Client: What chemical problem does this site on the GST C-terminal domain-containing protein from Cyclorrhapha pose?

Consultant: Its mostly helical surface mixes greasy side chains with polar and charged ones, so a binder must cover the former without leaving the latter buried and unpaired. Every structure and effect here comes from a computed model of the interface, not from measurement.

Client: The target sequence is MGAPLEESKKSKLNEALYWLESMLKGRTWLAAEHFTIADLTCGVTVSQIEAFEFDLRSYPKVRDWLQRFKDELEPYGYQEINQSGAEVLAEMFKAKLLK

The starting binder, a minibinder, is SSEKAAQKLFLRRFHRKIVLKLYRRLKKDGAIDIDVSDYTRYFASYLPDEYVGYAAALAADDDDDDDD

Predicted complex (target, then binder):
């Protein structure tokens, strides 16, 4: 599937995802009750992590929020810009162009 | 190392270009709220420095998407 991440990078990602999961307790969006720049910047990052096939099963609030992010961005080019870019990075990682 | 530094810069620029393209579409439609001070303070407390740097650079960039 995807190339395995270095163990220290996996630990750093899990730490960041753990904090994101905590921040989403009782919230629909990260910084306000509506979509903001915080959701945009983090959502692009987390969608890339998902495209690397990193295991997100331990972070159900992040997964739910990521789906809301995708739905919010669909009219603005989630597939043609965000997902397309995430797939480019995932292919570079698999080809060992990124470490 | 210089290879790791170049990769970090590439990933920062790659992320920034995607975010800016989406932001411009969202902004044109009034579909995104931006509050630079709240965003920076909120995420500086909880995210790795790499993510905070990207967020701060995006929030500060009003005039140009041709960044190094």
């Amino acid at each position: 599937m995807g190339a395995p991440l270095e163990e220290s990078k996996k630990s750093k990602l899990n730490e960041a995802l753990y904090w994101l999961e905590s921040m989403l307790k009782g919230r629909t969006w990260l910084a306000a009750e509506h979509f903001t720049i915080a959701d945009l910047t983090c959502g692009v990052t987390v969608s890339q992590i998902e495209a690397f096939e990193f295991d997100l099963r331990s972070y159900p609030k992040v997964r739910d929020w990521l789906q809301r992010f995708k739905d919010e961005l669909e009219p603005y080019g989630y597939q043609e810009i965000n997902q397309s870019g995430a797939e480019v990075l995932a292919e570079m990682f698999k080809a060992k162009l990124l470490k | 190392s210089s290879e790791k530094a170049a990769q970090k810069l590439f990933l920062r620029r790659f992320h920034r270009k995607i975010v800016l393209k989406l932001y411009r579409r969202l902004k044109k439609d009034g579909a995104i709220d931006i509050d630079v001070s709240d965003y920076t303070r909120y995420f500086a407390s909880y995210l790795p420095d790499e993510y905070v740097g990207y967020a701060a650079a995006l929030a500060a960039d009003d005039d140009d998407d041709d960044d190094d």

Each step edits the template, the best binder so far. Take glutamine 7 to threonine, leucine 11 to isoleucine and isoleucine 18 to arginine, all in the first helix. The old residues touch target Leu98, Leu89, and Val44 and Gly85, respectively. Does this improve recognition?

Consultant: Yes, predicted recognition improves, and this becomes the template. The pose shifts: binder Thr7 and Ile11 meet target Phe93, and Thr7 hydrogen-bonds to the target's Lys99 backbone. Binder Arg18 hydrogen-bonds to target Gln48 and Asn82. No single edit can take the credit.

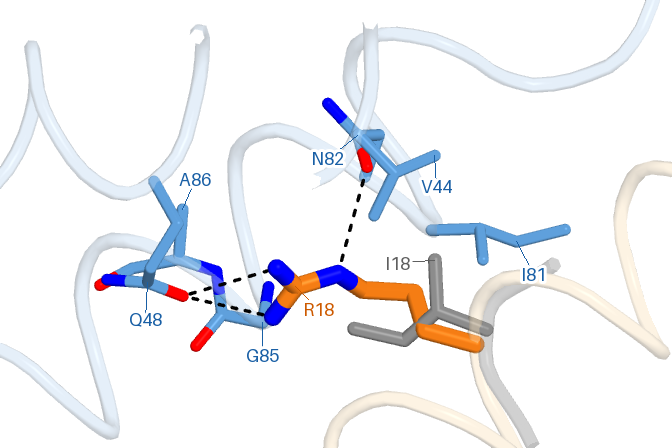
Isoleucine 18 to arginine near target Gln48 and Asn82, with the old side chain gray, the new one orange and target residues blue. Throughout, dashed lines are the polar contacts of just the one model drawn; the text goes by what most predictions agree on, which may be fewer bonds.

Client: Is binding impaired by arginine 18 to glutamate with leucine 47 to glutamine? The arginine bonds to target Gln48 and Asn82; the leucine, in the second helix, rests on target Cys42 and Thr45.

Consultant: Yes, severely, in the prediction, and no reliable pose emerges. Charge reversal or lost hydrophobic packing could be responsible. The template stays.

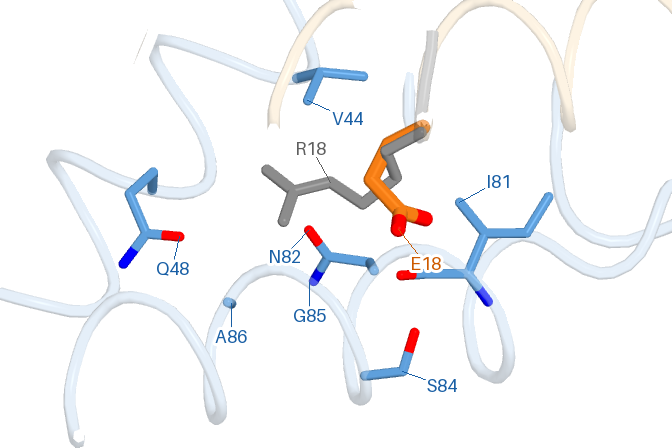
Arginine 18 to glutamate near target Gln48 and Asn82.

Client: Consider phenylalanine 10 to tryptophan, arginine 18 to phenylalanine and leucine 22 to alanine. Binder Phe10 touches target Leu89, Met92 and Leu98, Arg18 has those hydrogen bonds, and Leu22 sits against target Leu40, Leu73, Ile81 and Asn82. Do these reduce affinity?

Consultant: Yes, predicted affinity falls sharply, with no dependable pose. The larger rings may crowd the interface, while alanine may leave a cavity.

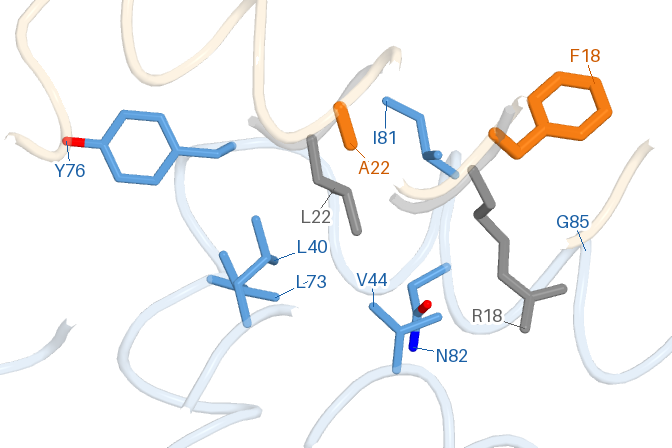
Arginine 18 to phenylalanine and leucine 22 to alanine, overlaid on the template's pose near target Leu40, Val44 and Ile81.

Client: Predict the consequence of arginine 18 to serine, arginine 25 to methionine and leucine 47 to glutamine. Besides the contacts described for 18 and 47, binder Arg25 makes a salt bridge with target Glu80 and bonds to the target's Tyr76 backbone.

Consultant: Probably much weaker engagement, with the pose uncertain. Methionine cannot form that salt bridge, though the other edits may matter as much.

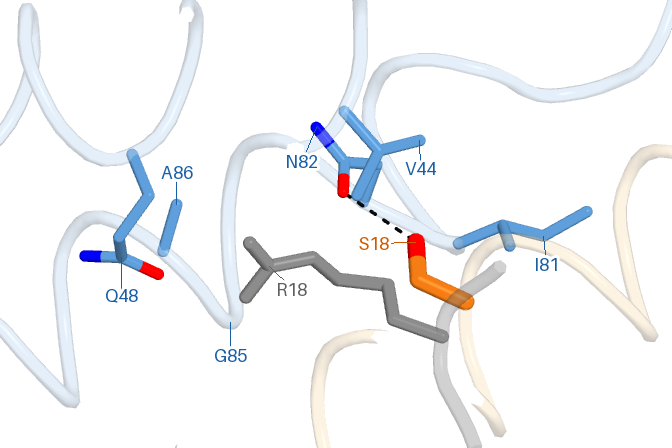
Arginine 18 to serine near target Gln48 and Asn82.

Client: Is a variant with leucine 47 to phenylalanine and tyrosine 54 to histidine worse than the template? The leucine touches target Cys42 and Thr45; the tyrosine, also in the second helix, lies along target Lys9, Lys12 and Leu13.

Consultant: Yes, it is predicted to be far worse. The phenylalanine additionally reaches target Ala16, but the histidine keeps only Lys12. The smaller, more polar ring may cover that target helix poorly.

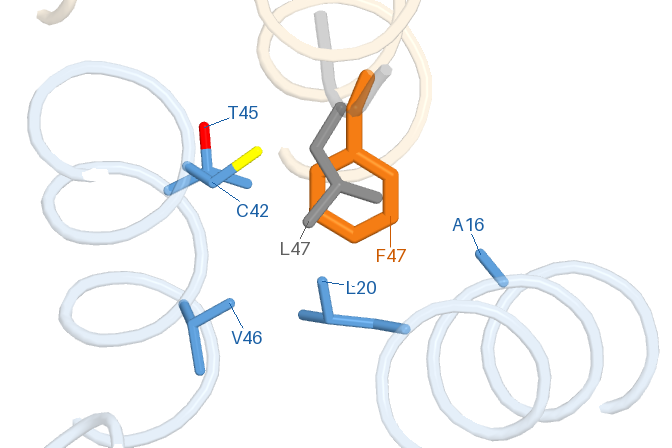
Leucine 47 to phenylalanine near target Ala16, Cys42 and Thr45.

Client: Tell me whether alanine 31 to leucine, leucine 47 to phenylalanine and leucine 58 to tyrosine affect binding. The loop alanine touches target Tyr76, Leu47 touches target Cys42 and Thr45, and Leu58 meets target Glu6, Lys10 and Phe54.

Consultant: They seem to: modelled binding weakens greatly. Binder Leu31 keeps its partner, Tyr58 retains only target Phe54, and Phe47 spreads onto target Ala16, Leu17, Val46 and Ile49. Broader contact need not mean better fit, although the phenylalanine is never tried alone.

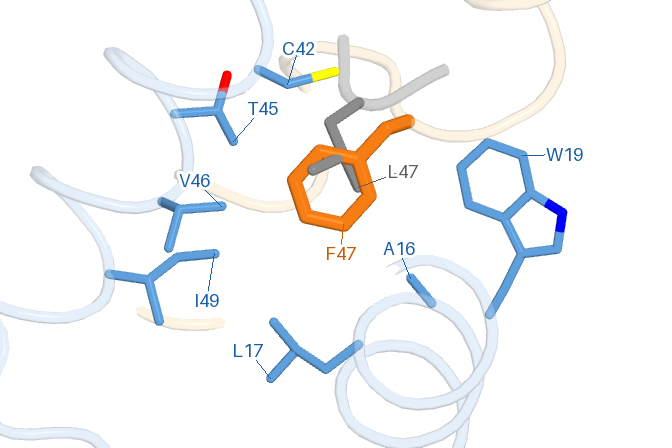
Leucine 47 to phenylalanine near target Leu17, Val46 and Ile49.

Client: Does tyrosine 54 to glutamine alone improve recognition? That ring lies on target Lys9, Lys12 and Leu13.

Consultant: No, computed recognition worsens greatly. Glutamine finds no lasting contact. A broad aromatic face probably suits the leucine and the lysines' hydrocarbon stems, which would also fit the histidine result.

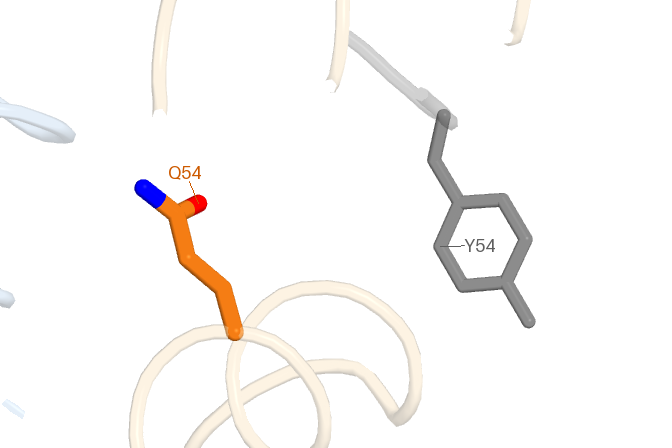
Tyrosine 54 to glutamine, with the old binder overlaid on the new pose and no target residue near enough to draw.

Client: Is binding impaired by histidine 15 to aspartate with alanine 44 to glycine? The histidine touches target Val44 and hydrogen-bonds to Thr45. The second-helix alanine touches target Ile37 and Ala38, and its backbone bonds to Thr41.

Consultant: Yes, predicted binding is badly impaired, and the model settles on no pose. Aspartate may bury a charge, and glycine may loosen the helix.

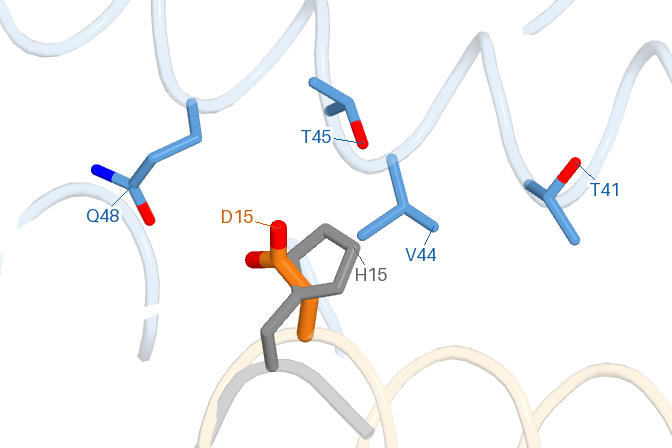
Histidine 15 to aspartate near target Val44 and Thr45.

Client: Does alanine 44 to asparagine, at that same spot beside target Ile37, Ala38 and Thr41, reduce affinity?

Consultant: Yes, it reduces expected affinity. Asparagine holds no steady contact, and binder Leu47 loses its backbone bond to target Thr45. Asparagine's poor helix-forming tendency may disturb this stretch.

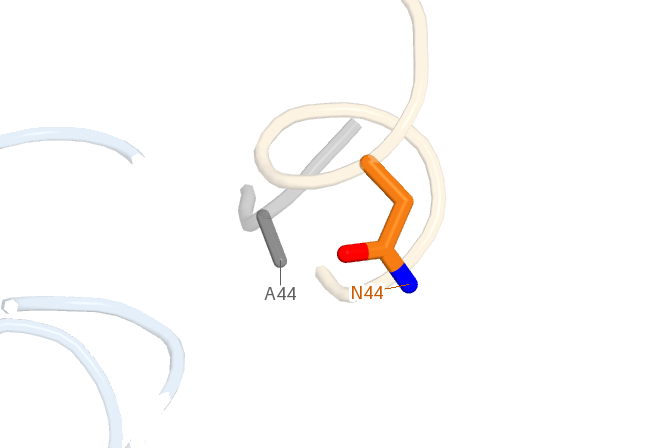
Alanine 44 to asparagine, with the old binder overlaid on the new pose and no target residue within drawing range.

Client: Predict the consequence of histidine 15 to asparagine with leucine 22 to lysine. The histidine engages target Val44 and Thr45; the leucine, target Leu40, Leu73, Ile81 and Asn82.

Consultant: Probably far weaker engagement, without a trustworthy pose. Lysine would bring charge into a mostly greasy pocket, though the histidine's loss may contribute.

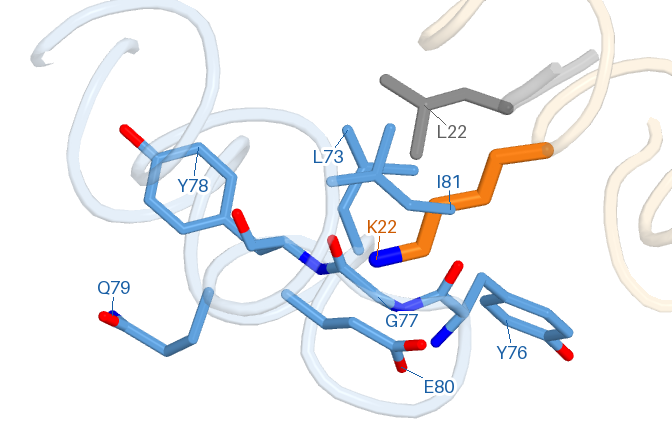
Leucine 22 to lysine, overlaid on the template's pose near target Leu73, Tyr76 and Ile81.

Client: Is tyrosine 23 to threonine with valine 52 to aspartate worse than the template? The first-helix tyrosine covers target Ile37 and Leu40; the second-helix valine touches target Thr45 and Gln48.

Consultant: Yes, it is modelled as worse. The pose shifts, the threonine only grazes the tyrosine's partners, and the aspartate has no stable contact. Both edits plausibly give up nonpolar packing.

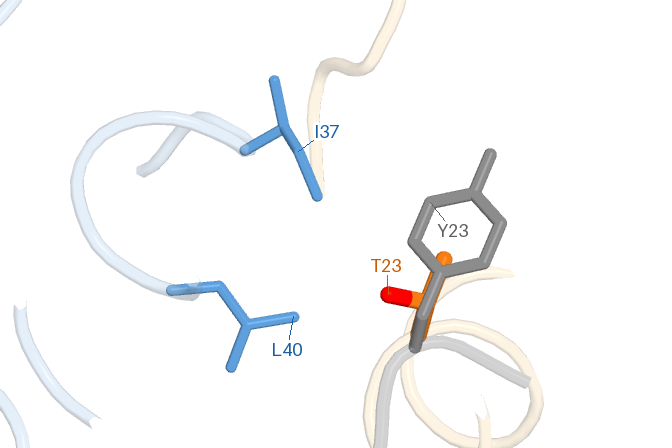
Tyrosine 23 to threonine near target Ile37 and Leu40.

Client: Tell me whether glutamate 3 to glutamine, leucine 22 to glutamate and arginine 25 to tyrosine affect binding. Binder Glu3 touches target Lys99, Leu22 fills its pocket, and Arg25 pairs with target Glu80.

Consultant: They seem to: predicted binding weakens drastically, and no convincing pose remains. A buried acid and a lost salt bridge are both plausible causes.

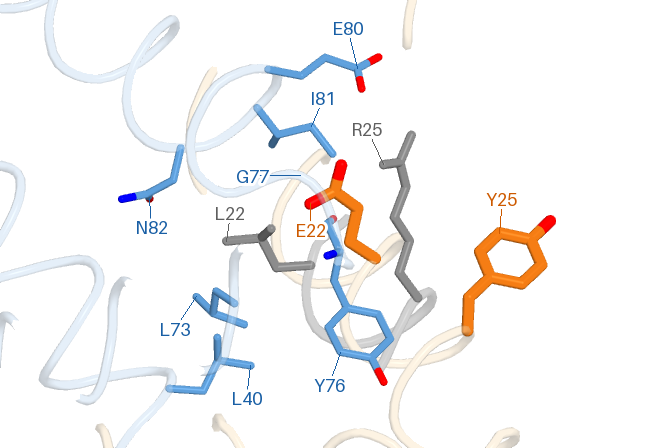
Leucine 22 to glutamate and arginine 25 to tyrosine, overlaid on the template's pose near target Leu73, Glu80 and Ile81.

Client: Does leucine 22 to asparagine alone, among target Leu40, Leu73, Ile81 and Asn82, improve recognition?

Consultant: No, modelled recognition is far worse, and the pose is unresolved. Asparagine is uncharged and close to leucine in size, so the pocket apparently needs hydrophobicity itself.

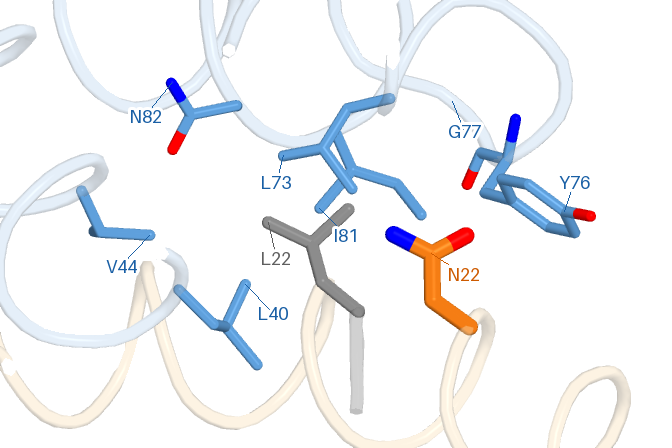
Leucine 22 to asparagine, overlaid on the template's pose near target Leu40, Leu73 and Ile81.

Client: Is binding impaired by leucine 58 to lysine? This second-helix leucine touches target Glu6, Lys10 and Phe54.

Consultant: Yes, the prediction is that it is impaired. The lysine merely brushes target Phe54, and binder Tyr54 loses target Leu13. Positive charge may sit poorly near the target's lysines. The template is still the one from the first step.

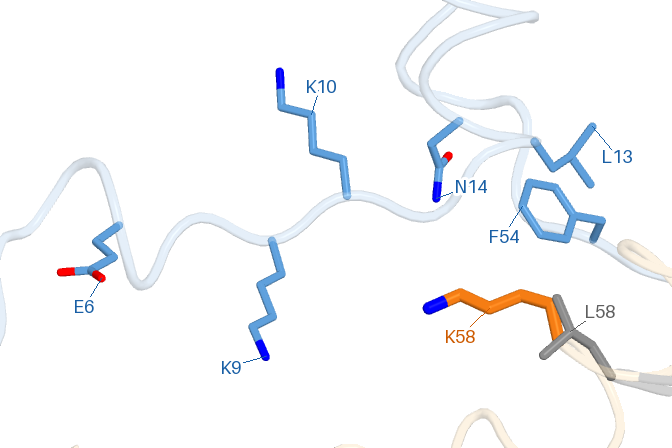
Leucine 58 to lysine near target Glu6, Lys10 and Phe54.

Client: Does alanine 55 to valine reduce affinity? The alanine, in the second helix, touches target Ile49 and Phe52.

Consultant: No, it raises predicted affinity, and becomes the template. In a shifted pose, the valine contacts target Phe52 and Phe93, and binder His15 regains a bond to the target's Thr41 backbone. A slightly larger hydrophobe probably fills the space between the rings better.

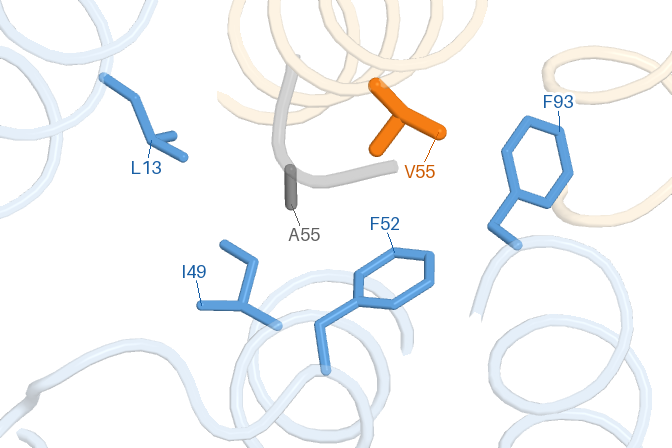
Alanine 55 to valine near target Ile49, Phe52 and Phe93.

Client: Predict the consequence of leucine 22 to aspartate. The leucine still rests on target Leu40, Leu73, Ile81 and Asn82.

Consultant: Probably much weaker engagement, with no credible pose. Stripping water from a carboxylate in this greasy pocket is likely costly.

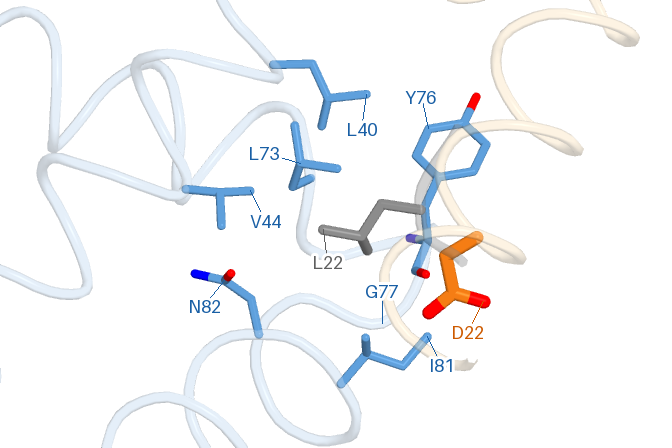
Leucine 22 to aspartate, overlaid on the template's pose near target Leu40, Leu73 and Ile81.

Client: Is arginine 18 to isoleucine with proline 48 to methionine worse than the template? The arginine touches target Val44 and Gly85 and bonds to Gln48 and Asn82; the second-helix proline skims target Thr41 and Thr45.

Consultant: No, it is predicted to be better, and is the new template. The restored isoleucine packs against target Val44, Asn82 and Gly85, while binder Tyr51 now bonds to target Gln48. Methionine hardly touches target Thr45, but removing proline may steady the helix. The edits cannot be separated, yet the arginine's hydrogen bonds appear dispensable.

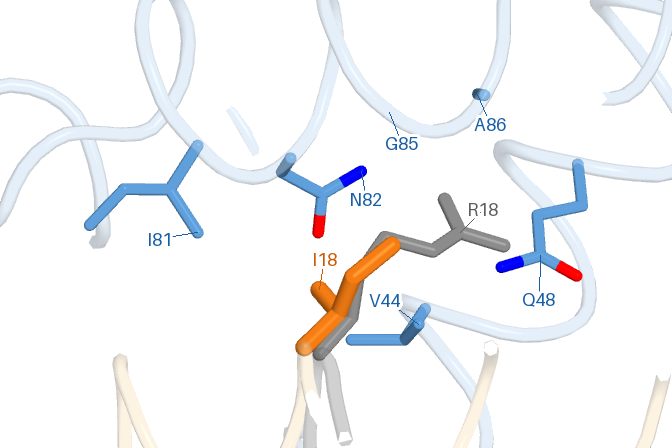
Arginine 18 to isoleucine near target Val44, Asn82 and Gly85.

Client: Tell me whether valine 19 to isoleucine, alanine 57 to histidine and leucine 58 to glutamine affect binding. The valine touches target Leu40, Thr41 and Val44; the alanine, target Leu5 and Lys9; the leucine, now target Glu6 and Leu97.

Consultant: They don't appear to in the prediction, so the template stays. Isoleucine keeps the valine's partners, histidine keeps target Lys9, and glutamine keeps target Leu97. These positions may be tolerant, or the effects may cancel.

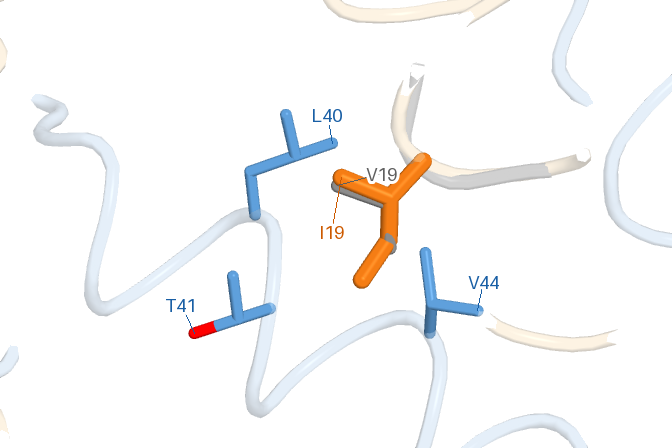
Valine 19 to isoleucine near target Leu40, Thr41 and Val44.

Client: Do aspartate 29 to valine, isoleucine 34 to valine and alanine 44 to glutamine improve recognition? The aspartate hydrogen-bonds to target Tyr76, the loop isoleucine touches target Ile37, and the alanine now only grazes target Thr41 and Cys42.

Consultant: No; predicted recognition is about the same, and the template stays. The valines keep those partners, minus the hydrogen bond. Glutamine packs against target Ala38 and Cys42 and bonds to Thr41. It suits helices better than asparagine, which may explain its tolerance here.

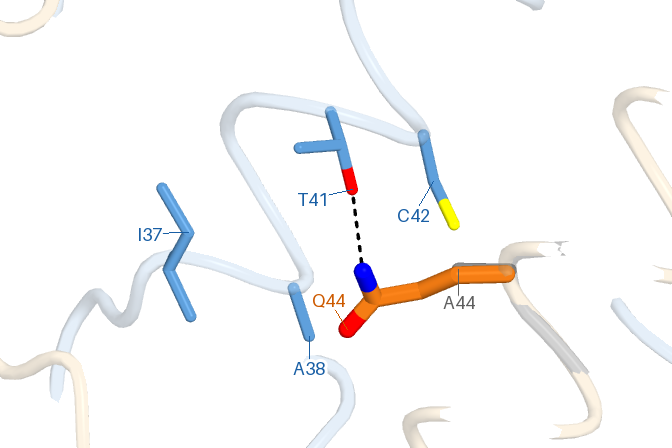
Alanine 44 to glutamine near target Ala38, Thr41 and Cys42.

Client: Which design is best overall?

Consultant: The one carrying glutamine 7 to threonine, leucine 11 to isoleucine, proline 48 to methionine and alanine 55 to valine. It is predicted to bind far better than the start, with a confidently modelled interface.

Its sequence is SSEKAATKLFIRRFHRKIVLKLYRRLKKDGAIDIDVSDYTRYFASYLMDEYVGYVAALAADDDDDDDD

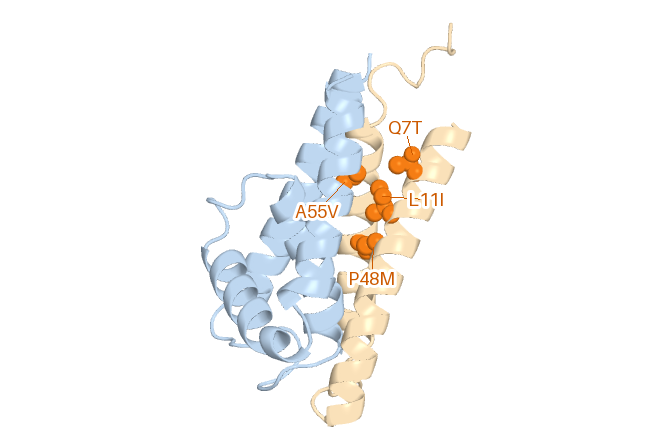
The whole final complex, with the target pale blue, the binder pale orange and side chains that differ from the start as orange spheres.

Client: What does this target want from a binder?

Consultant: Single edits give the clearest guidance. The predictions favor binder Leu22 in the pocket of target Leu40, Leu73 and Ile81, Tyr54 across target Lys9 and Leu13, and Val55 against target Phe52 and Phe93.

Combined edits suggest, less firmly, keeping binder His15 bonded to target Thr41 and Thr45, and Arg25 paired with target Glu80. They also favor binder Ile18 over target Val44 and Gly85, Leu47 on target Cys42 and Thr45, and Thr7 and Ile11 at target Phe93.

The predictions disfavor polar or charged side chains at binder position 22, losing the tyrosine at 54, asparagine at 44 and lysine at 58. Overall, they favor well-fitted hydrophobic packing over simply adding bulk or hydrogen bonds.